# Shaping a minibinder against a DNA-binding transcriptional regulator

The target was a DNA-binding transcriptional regulator, possibly one domain of it: MELEKLPLEQRVEQMKHTRLRPKDAAALFRVTRQALYKWMKDPEMAFPRPQKVNKNYAFWIEYDLRTWAETKGIDLTGPTK

The starting minibinder was: MSKRERFLSKQALRLVERAGKNPEIMKALSPKSRAAIPRLRNLLKSGRKPKSKKERREVSRAFDEILFLFRIAGLAKGFNTKELARFFNKFIQ

Modelled complex:
């Protein structure tokens, strides 16, 4: 029995509608929130800037973070432990 | 231009051309990235630099999305996506 793969478009739409707060974004990369902010300041990393609703609420779109990771060769598939 | 850079340039162009011919990839691309493909292709063919910061951002985003989409779709076989990303970042400035 073969498992059906989700169509690429559906996988991408899920990622485009997934908001990652700083804690969740840091967990995705297995780093601290401080490291993410350092990445935003580092011109070579050029980590994406978050969308801000207000001073205390910022998020990234998962698709944007995974796209950025690809440009840096960071593999986010599988368990990271 | 080194032989390696010329090879990577041709591979980047091949990747972009394959993306443009793949309906599943085209559907998954953001609309702005989809619209940027002709300009991205032309820049890679000519070796010309983007004319503005806006053009640079748009074609860079399109290339980044293509790399990611090919990897998660299982279509990146035969491409060194890390090398292509590094090449393109230098190519575009």
């Amino acid at each position: 029995m073969e498992l059906e793969k989700l169509p690429l478009e559906q996988r991408v739409e899920q990622m485009k509608h997934t908001r990652l707060r700083p804690k969740d974004a840091a967990a995705l990369f297995r780093v601290t929130r401080q490291a993410l902010y350092k990445w935003m300041k580092d011109p070579e990393m050029a980590f994406p800037r978050p969308q801000k609703v207000n001073k205390n609420y910022a998020f990234w779109i998962e698709y944007d973070l995974r796209t950025w990771a690809e440009t840096k060769g960071i593999d986010l598939t599988g368990p990271t432990k | 231009m080194s032989k390696r850079e010329r090879f990577l340039s041709k591979q980047a162009l091949r990747l972009v051309e394959r993306a443009g011919k793949n309906p599943e990839i085209m559907k998954a691309l953001s609309p702005k990235s989809r619209a940027a493909i002709p300009r991205l292709r032309n820049l890679l063919k000519s070796g010309r630099k983007p004319k503005s910061k806006k053009e640079r951002r748009e074609v860079s985003r399109a290339f980044d999305e293509i790399l990611f989409l090919f990897r998660i779709a299982g279509l990146a076989k035969g491409f060194n996506t890390k090398e292509l990303a590094r090449f393109f970042n230098k190519f575009i400035q």

All structures and binding effects described here were predicted by a model, and none was measured.

## Binder helix 4 and its neighbors

The first step was L67F, and the variant's engagement with the target likely faded sharply. Leucine and phenylalanine both rested against target E70, so the contacts left the loss unexplained. The starting design remained the incumbent.

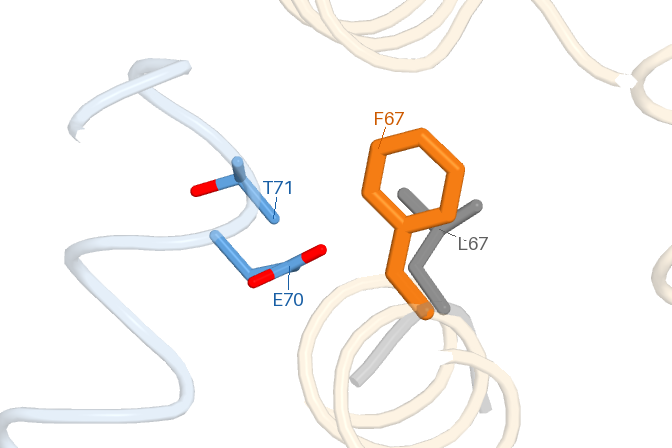
L67F beside target E70 and T71, with the old side chain gray, the new one orange and target residues blue. Throughout, dashed lines are the polar contacts of just the one model drawn; the text goes by what most predictions agree on, which may be fewer bonds.

The binder with F68R+A73I was expected to bind far less avidly than the incumbent. Binder F68 had nestled among target M15, Y63, R66, T67 and E70, while binder A73 had touched target L8. The variant could not be placed reliably. A positive charge beside target R66 was a plausible problem, but so was extra bulk at binder position 73.

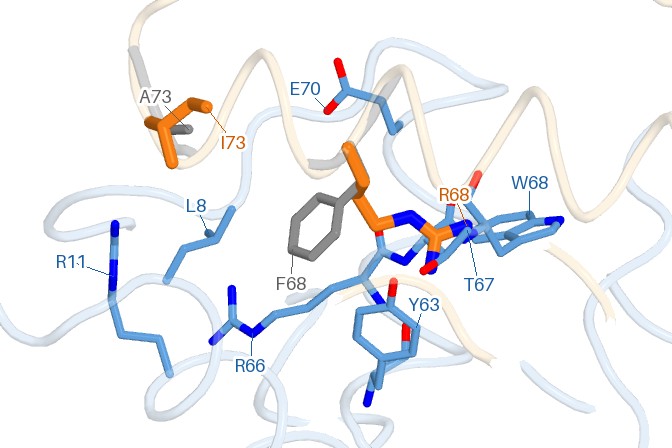
F68R+A73I laid onto the earlier pose, near target L8, Y63, R66 and E70.

For K27E+L69Y+R71N, the modelled interface bound far worse. Binder K27 had leaned on target E9, binder L69 had grazed target L8, V12 and Y63, and binder R71 had formed a salt bridge with target E70. No dependable arrangement emerged. Losing positive charges opposite two glutamates may have hurt, as may the bulky tyrosine.

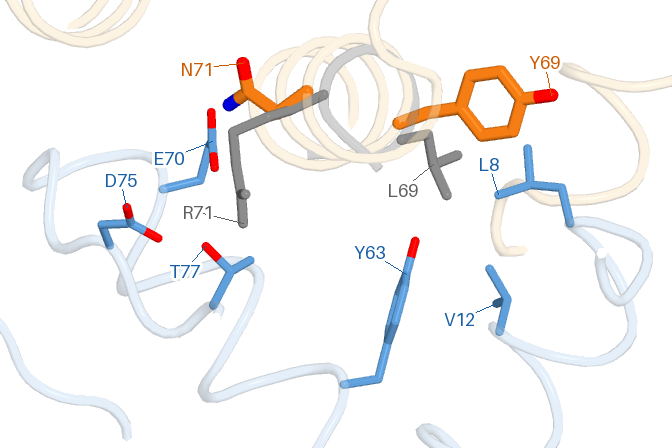
L69Y and R71N overlaid on the earlier pose, with target L8, V12, Y63 and E70.

Next came K27E+L69Q+R71W, and the predicted consequence was greatly weakened binding. The same contacts were at stake, and the binder's placement was again uncertain. Both triple mutants put an acid opposite target E9 and removed the arginine paired with target E70, which suggested a charge problem without isolating one.

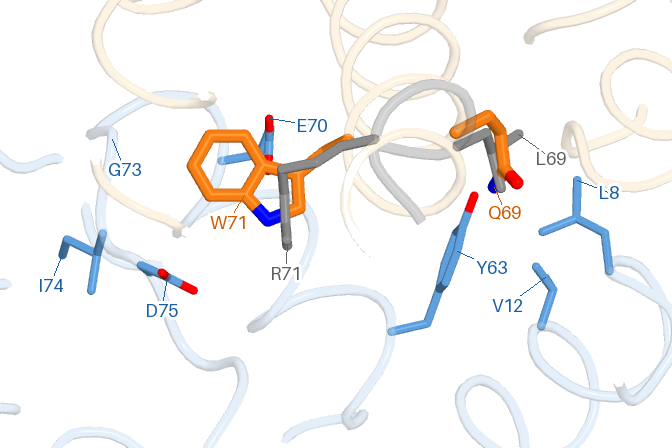
L69Q and R71W overlaid on the earlier pose, with target V12, Y63, E70 and D75.

With S60T+F68L, computed binding went up, giving a new incumbent. Binder position 60 made no lasting contact before or after. Binder L68 still met target Y63, R66, T67 and E70, but left target M15 to binder I72. Binder R61 gained target T67, while binder A28 lost target V12 and K16. Perhaps a smaller hydrophobic side chain seated the helix better, though neither mutation was tested alone.

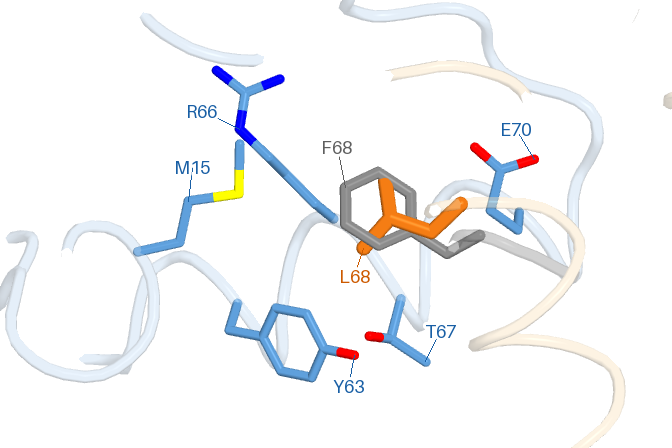
F68L among target M15, Y63, R66, T67 and E70.

The next step tried E65F, and the model's verdict was a large loss. Binder E65 had both lain against target Y63 and hydrogen-bonded to it. With phenylalanine, the complex had no trustworthy geometry. That ring could not replace the hydrogen bond, suggesting that this tyrosine needed a polar partner.

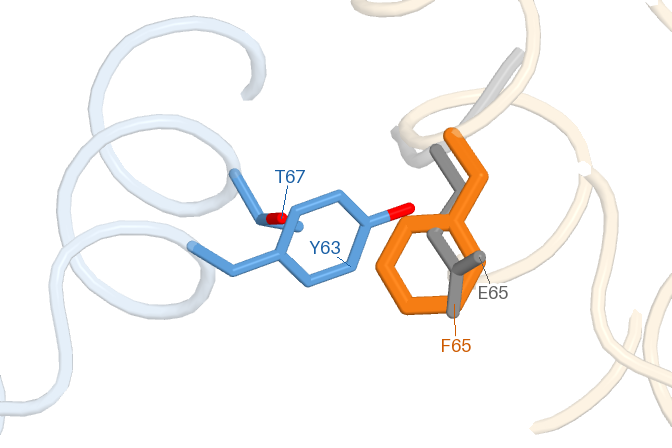
E65F beside target Y63 and T67.

## Binder helix 2, its loop and helix 4

The K21R+A28V+I72E variant's engagement likely intensified, and all three mutations were carried forward. Binder position 21 had no persistent contact either way. Binder V28 traded alanine's contact with target L8 for target E9 and V12, and restored a backbone hydrogen bond to target K16. Binder E72 gave up target L8, kept target M15 and the backbone hydrogen bond to target R11, and added a salt bridge to that arginine.

Elsewhere, binder L69 settled against target V12, binder E24 lost its hydrogen bond to target L8, and binder R71 lost a salt bridge to target D75. Closer packing around target V12 may have helped, but no single mutation could claim the gain.

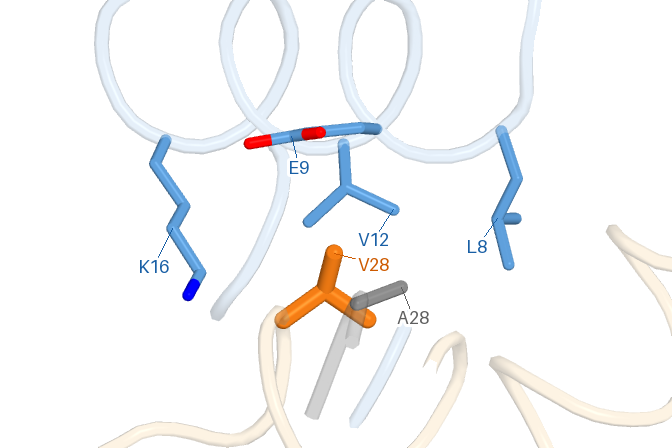
A28V with target L8, E9, V12 and K16.

The binder with L29F+L68M was expected to bind less avidly than the incumbent. Either residue at binder position 29 only brushed target K16. Binder M68 kept leucine's partners and added target T67, yet binder D64 and N89 lost hydrogen bonds to target T71, and binder L69 slipped off target V12. The pair seemed to disturb the surrounding fit.

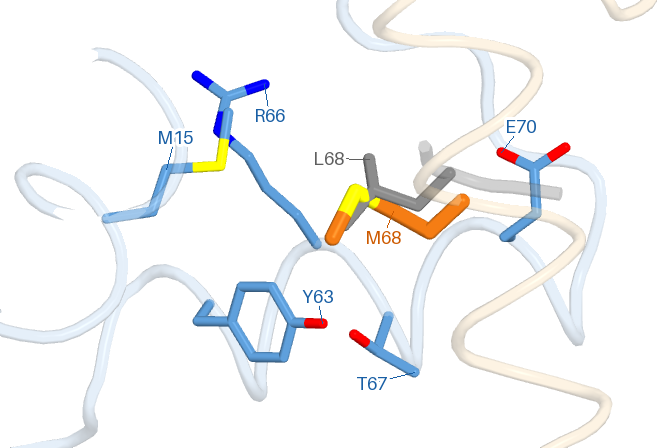
L68M among target M15, Y63, R66, T67 and E70.

For S30E+N89T, the modelled interface bound about the same, and the incumbent stayed. Binder S30 had skimmed target K16, whereas the glutamate reached target Y63 but sat near the like charge of target D64. Binder T89 lost asparagine's hydrogen bond to the target T71 backbone, and binder L69 lost target V12. Gains and costs may have cancelled.

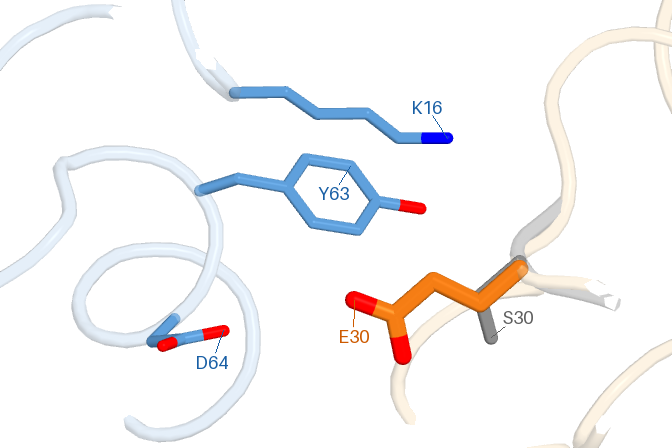
S30E near target K16, Y63 and D64.

## The charged positions along binder helix 4

The predicted consequence of E65D+L69S+K82R was much weaker binding. Binder E65 had hydrogen-bonded to target Y63, binder L69 had covered target V12 and Y63, and binder K82 had touched target G73. The new contacts could not be assigned with confidence. Aspartate may have been too short, or serine too small and polar.

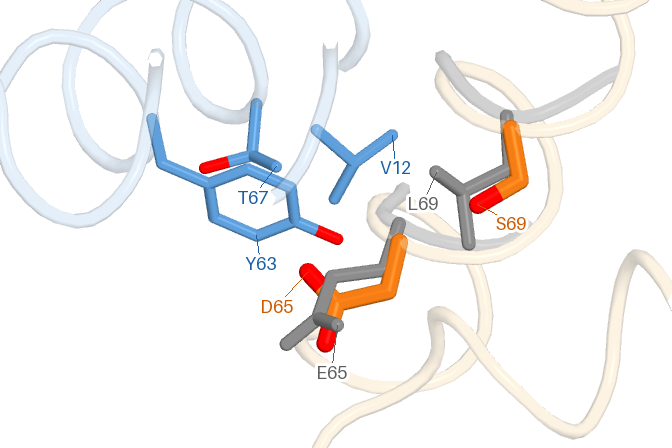
E65D and L69S with target V12, Y63 and T67.

With R71D+A73D, computed binding went down steeply. The model found no convincing placement, but the old contacts suggested why. One aspartate replaced the salt bridge to target E70 with a like charge, and the other put a charge where alanine had met hydrophobic target L8.

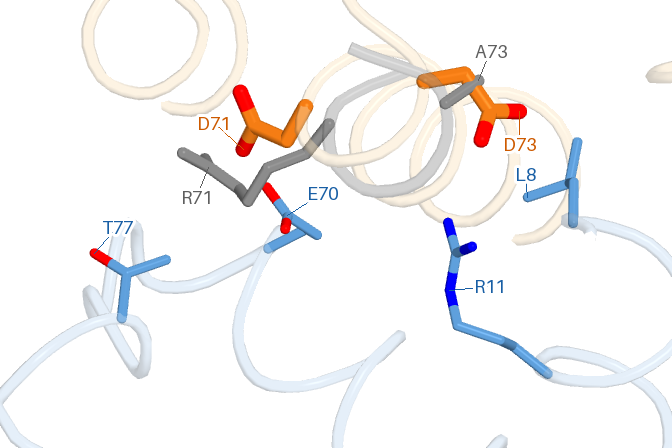
R71D+A73D laid onto the earlier pose, near target L8, R11 and E70.

Then came binder mutation D64G. The predicted verdict was a gain, and it became the incumbent. The aspartate had touched target T67 and T71 and hydrogen-bonded to the latter, while glycine hardly reached either. Binder T60 now met target T71, and binder R61 left target T67. Removing a side chain, even one with contacts, may have eased the fit or relieved repulsion from target E70.

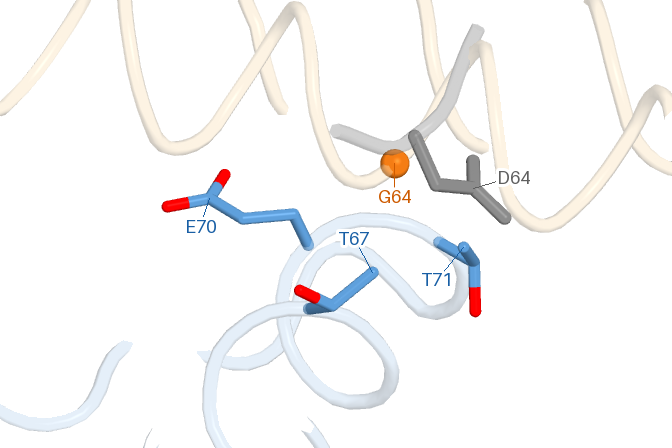
D64G facing target T67, E70 and T71.

The R56A variant's engagement likely remained steady, and it was not adopted. Neither side chain held a lasting contact with the target, consistent with a position outside the interface.

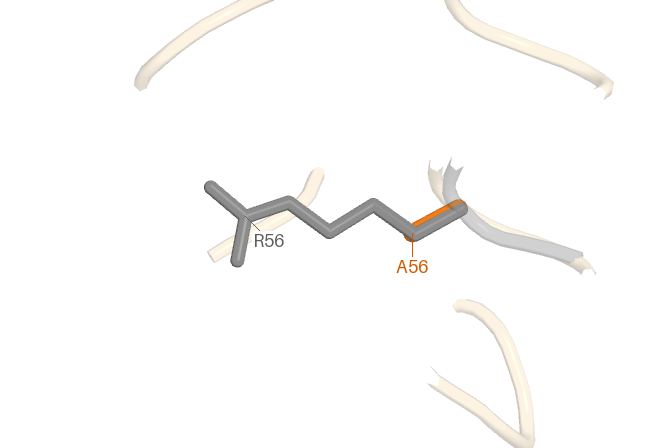
R56A, with no target residue near enough to draw.

The binder with R61T was expected to bind about as avidly as the incumbent, which stayed. Arginine's salt bridge to target D64 gave way to a faint touch on target T67. That bridge apparently contributed little, as often happens when water competes for the charges.

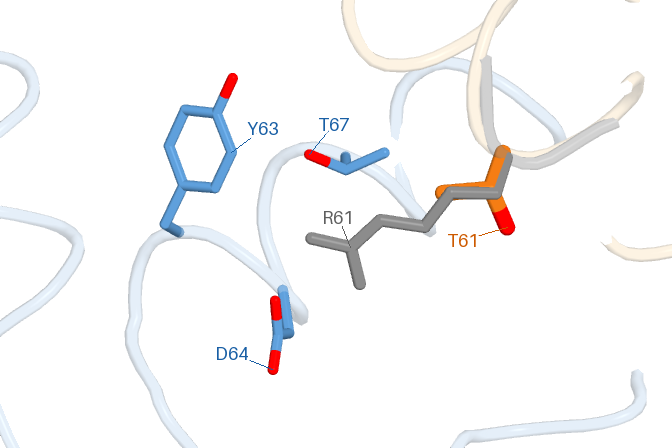
R61T near target Y63, D64 and T67.

For the reversion E72I, the modelled interface bound much the same, so glutamate was kept. Isoleucine lost the salt bridge but lay against target L8, R11 and M15, retaining the backbone hydrogen bond to that arginine. Binder V28 also picked up target L8. Nonpolar contact seemed able to substitute for the charge pair.

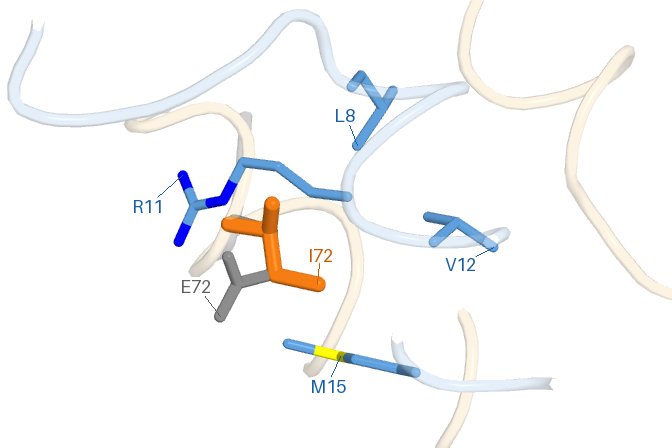
E72I with target L8, R11, V12 and M15.

## Binder helix 5 and the other contact helices

The predicted consequence of N89Y was preserved binding, with no change of incumbent. Tyrosine exchanged the hydrogen bond to the target T71 backbone for one to target E44, and binder K27 gained contact with target E9. It looked like an even trade.

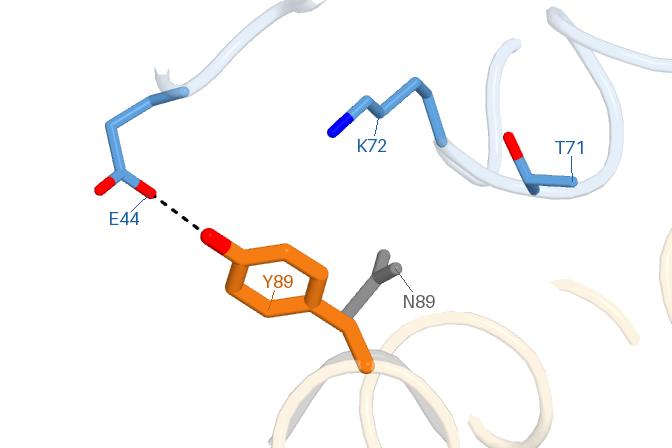
N89Y with target E44, T71 and K72.

With R21N+E72T, computed binding stayed roughly put, and neither mutation was kept. Binder position 21 still had no regular partner. Binder T72 behaved like isoleucine, touching target L8, R11 and M15 and keeping the backbone hydrogen bond, while binder L69 gained target Y63. Again the salt bridge appeared dispensable.

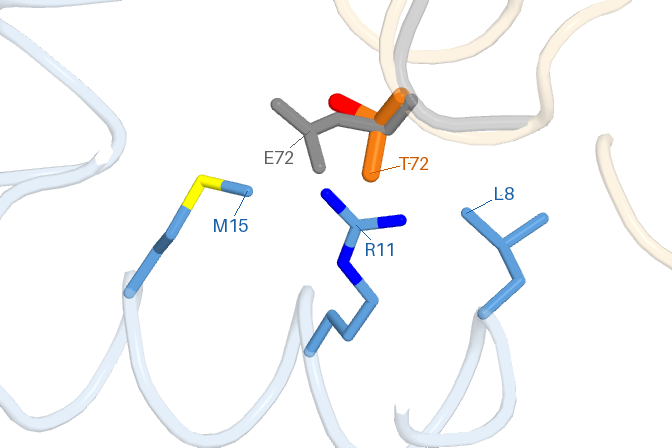
E72T beside target L8, R11 and M15.

Another step tried E65F+A85R, and the model's verdict was a large loss. Binder E65 had engaged target Y63 and T67, and binder A85 had rested on target T71. The variant found no reliable seat. Since E65F alone had been very damaging earlier, this said little about the arginine.

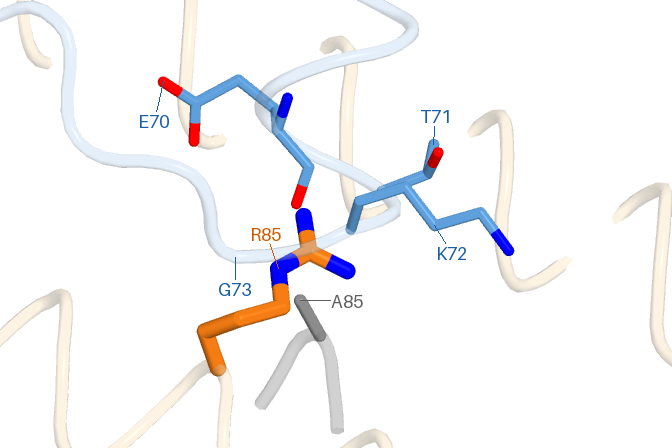
A85R near target E70, T71, K72 and G73.

The I25L variant's engagement likely held steady, leaving the incumbent in place. Both isomers only grazed target L8, and an added contact between binder K27 and target E9 brought no evident benefit.

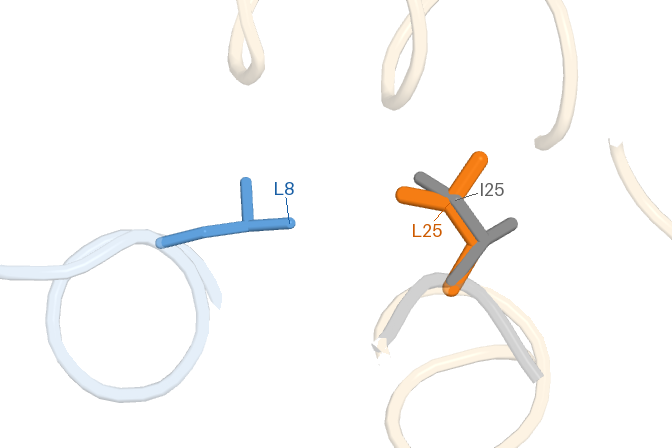
I25L beside target L8.

## The interface as a whole

The best design carried K21R+A28V+S60T+D64G+F68L+I72E. Its interface was confidently modelled, and it was predicted to bind far better than the start.

Its sequence was: MSKRERFLSKQALRLVERAGRNPEIMKVLSPKSRAAIPRLRNLLKSGRKPKSKKERREVTRAFGEILLLFREAGLAKGFNTKELARFFNKFIQ

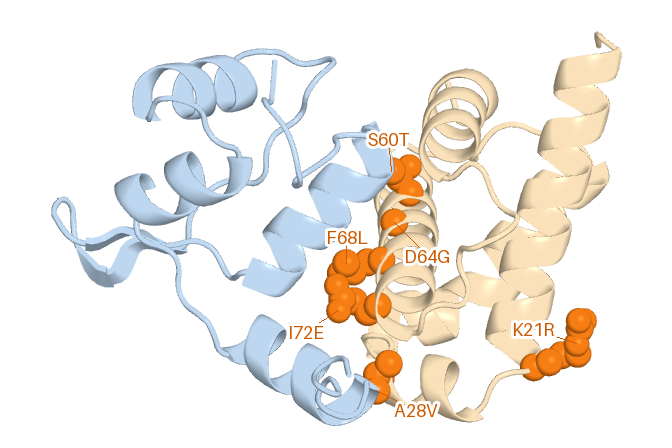
The final complex, with the target pale blue, the binder pale orange and side chains that differ from the start as orange spheres.

The predictions favored an interface carried by binder helix 4. Its best form had glutamate at 65 to hydrogen-bond with target Y63, leucine at 68 against target Y63, R66 and E70, and leucine at 67 and arginine at 71 beside target E70. Binder position 64 did better as glycine than aspartate. Binder position 72 accepted glutamate, isoleucine or threonine, each keeping the backbone hydrogen bond to target R11.

Around that core, the favored design set binder K27 against target E9, binder V28 against target V12 and binder A73 against target L8, and it retained binder L69. Those preferences, like the ones at binder 68 and 71, rested on combined mutations. Binder positions 25, 56, 61 and 89 tolerated the replacements tried.

The predictions argued most directly against phenylalanine at binder 65 or 67. More tentatively, they favored keeping acids away from target E9 and E70, and keeping binder 69 aliphatic and binder 73 small and uncharged.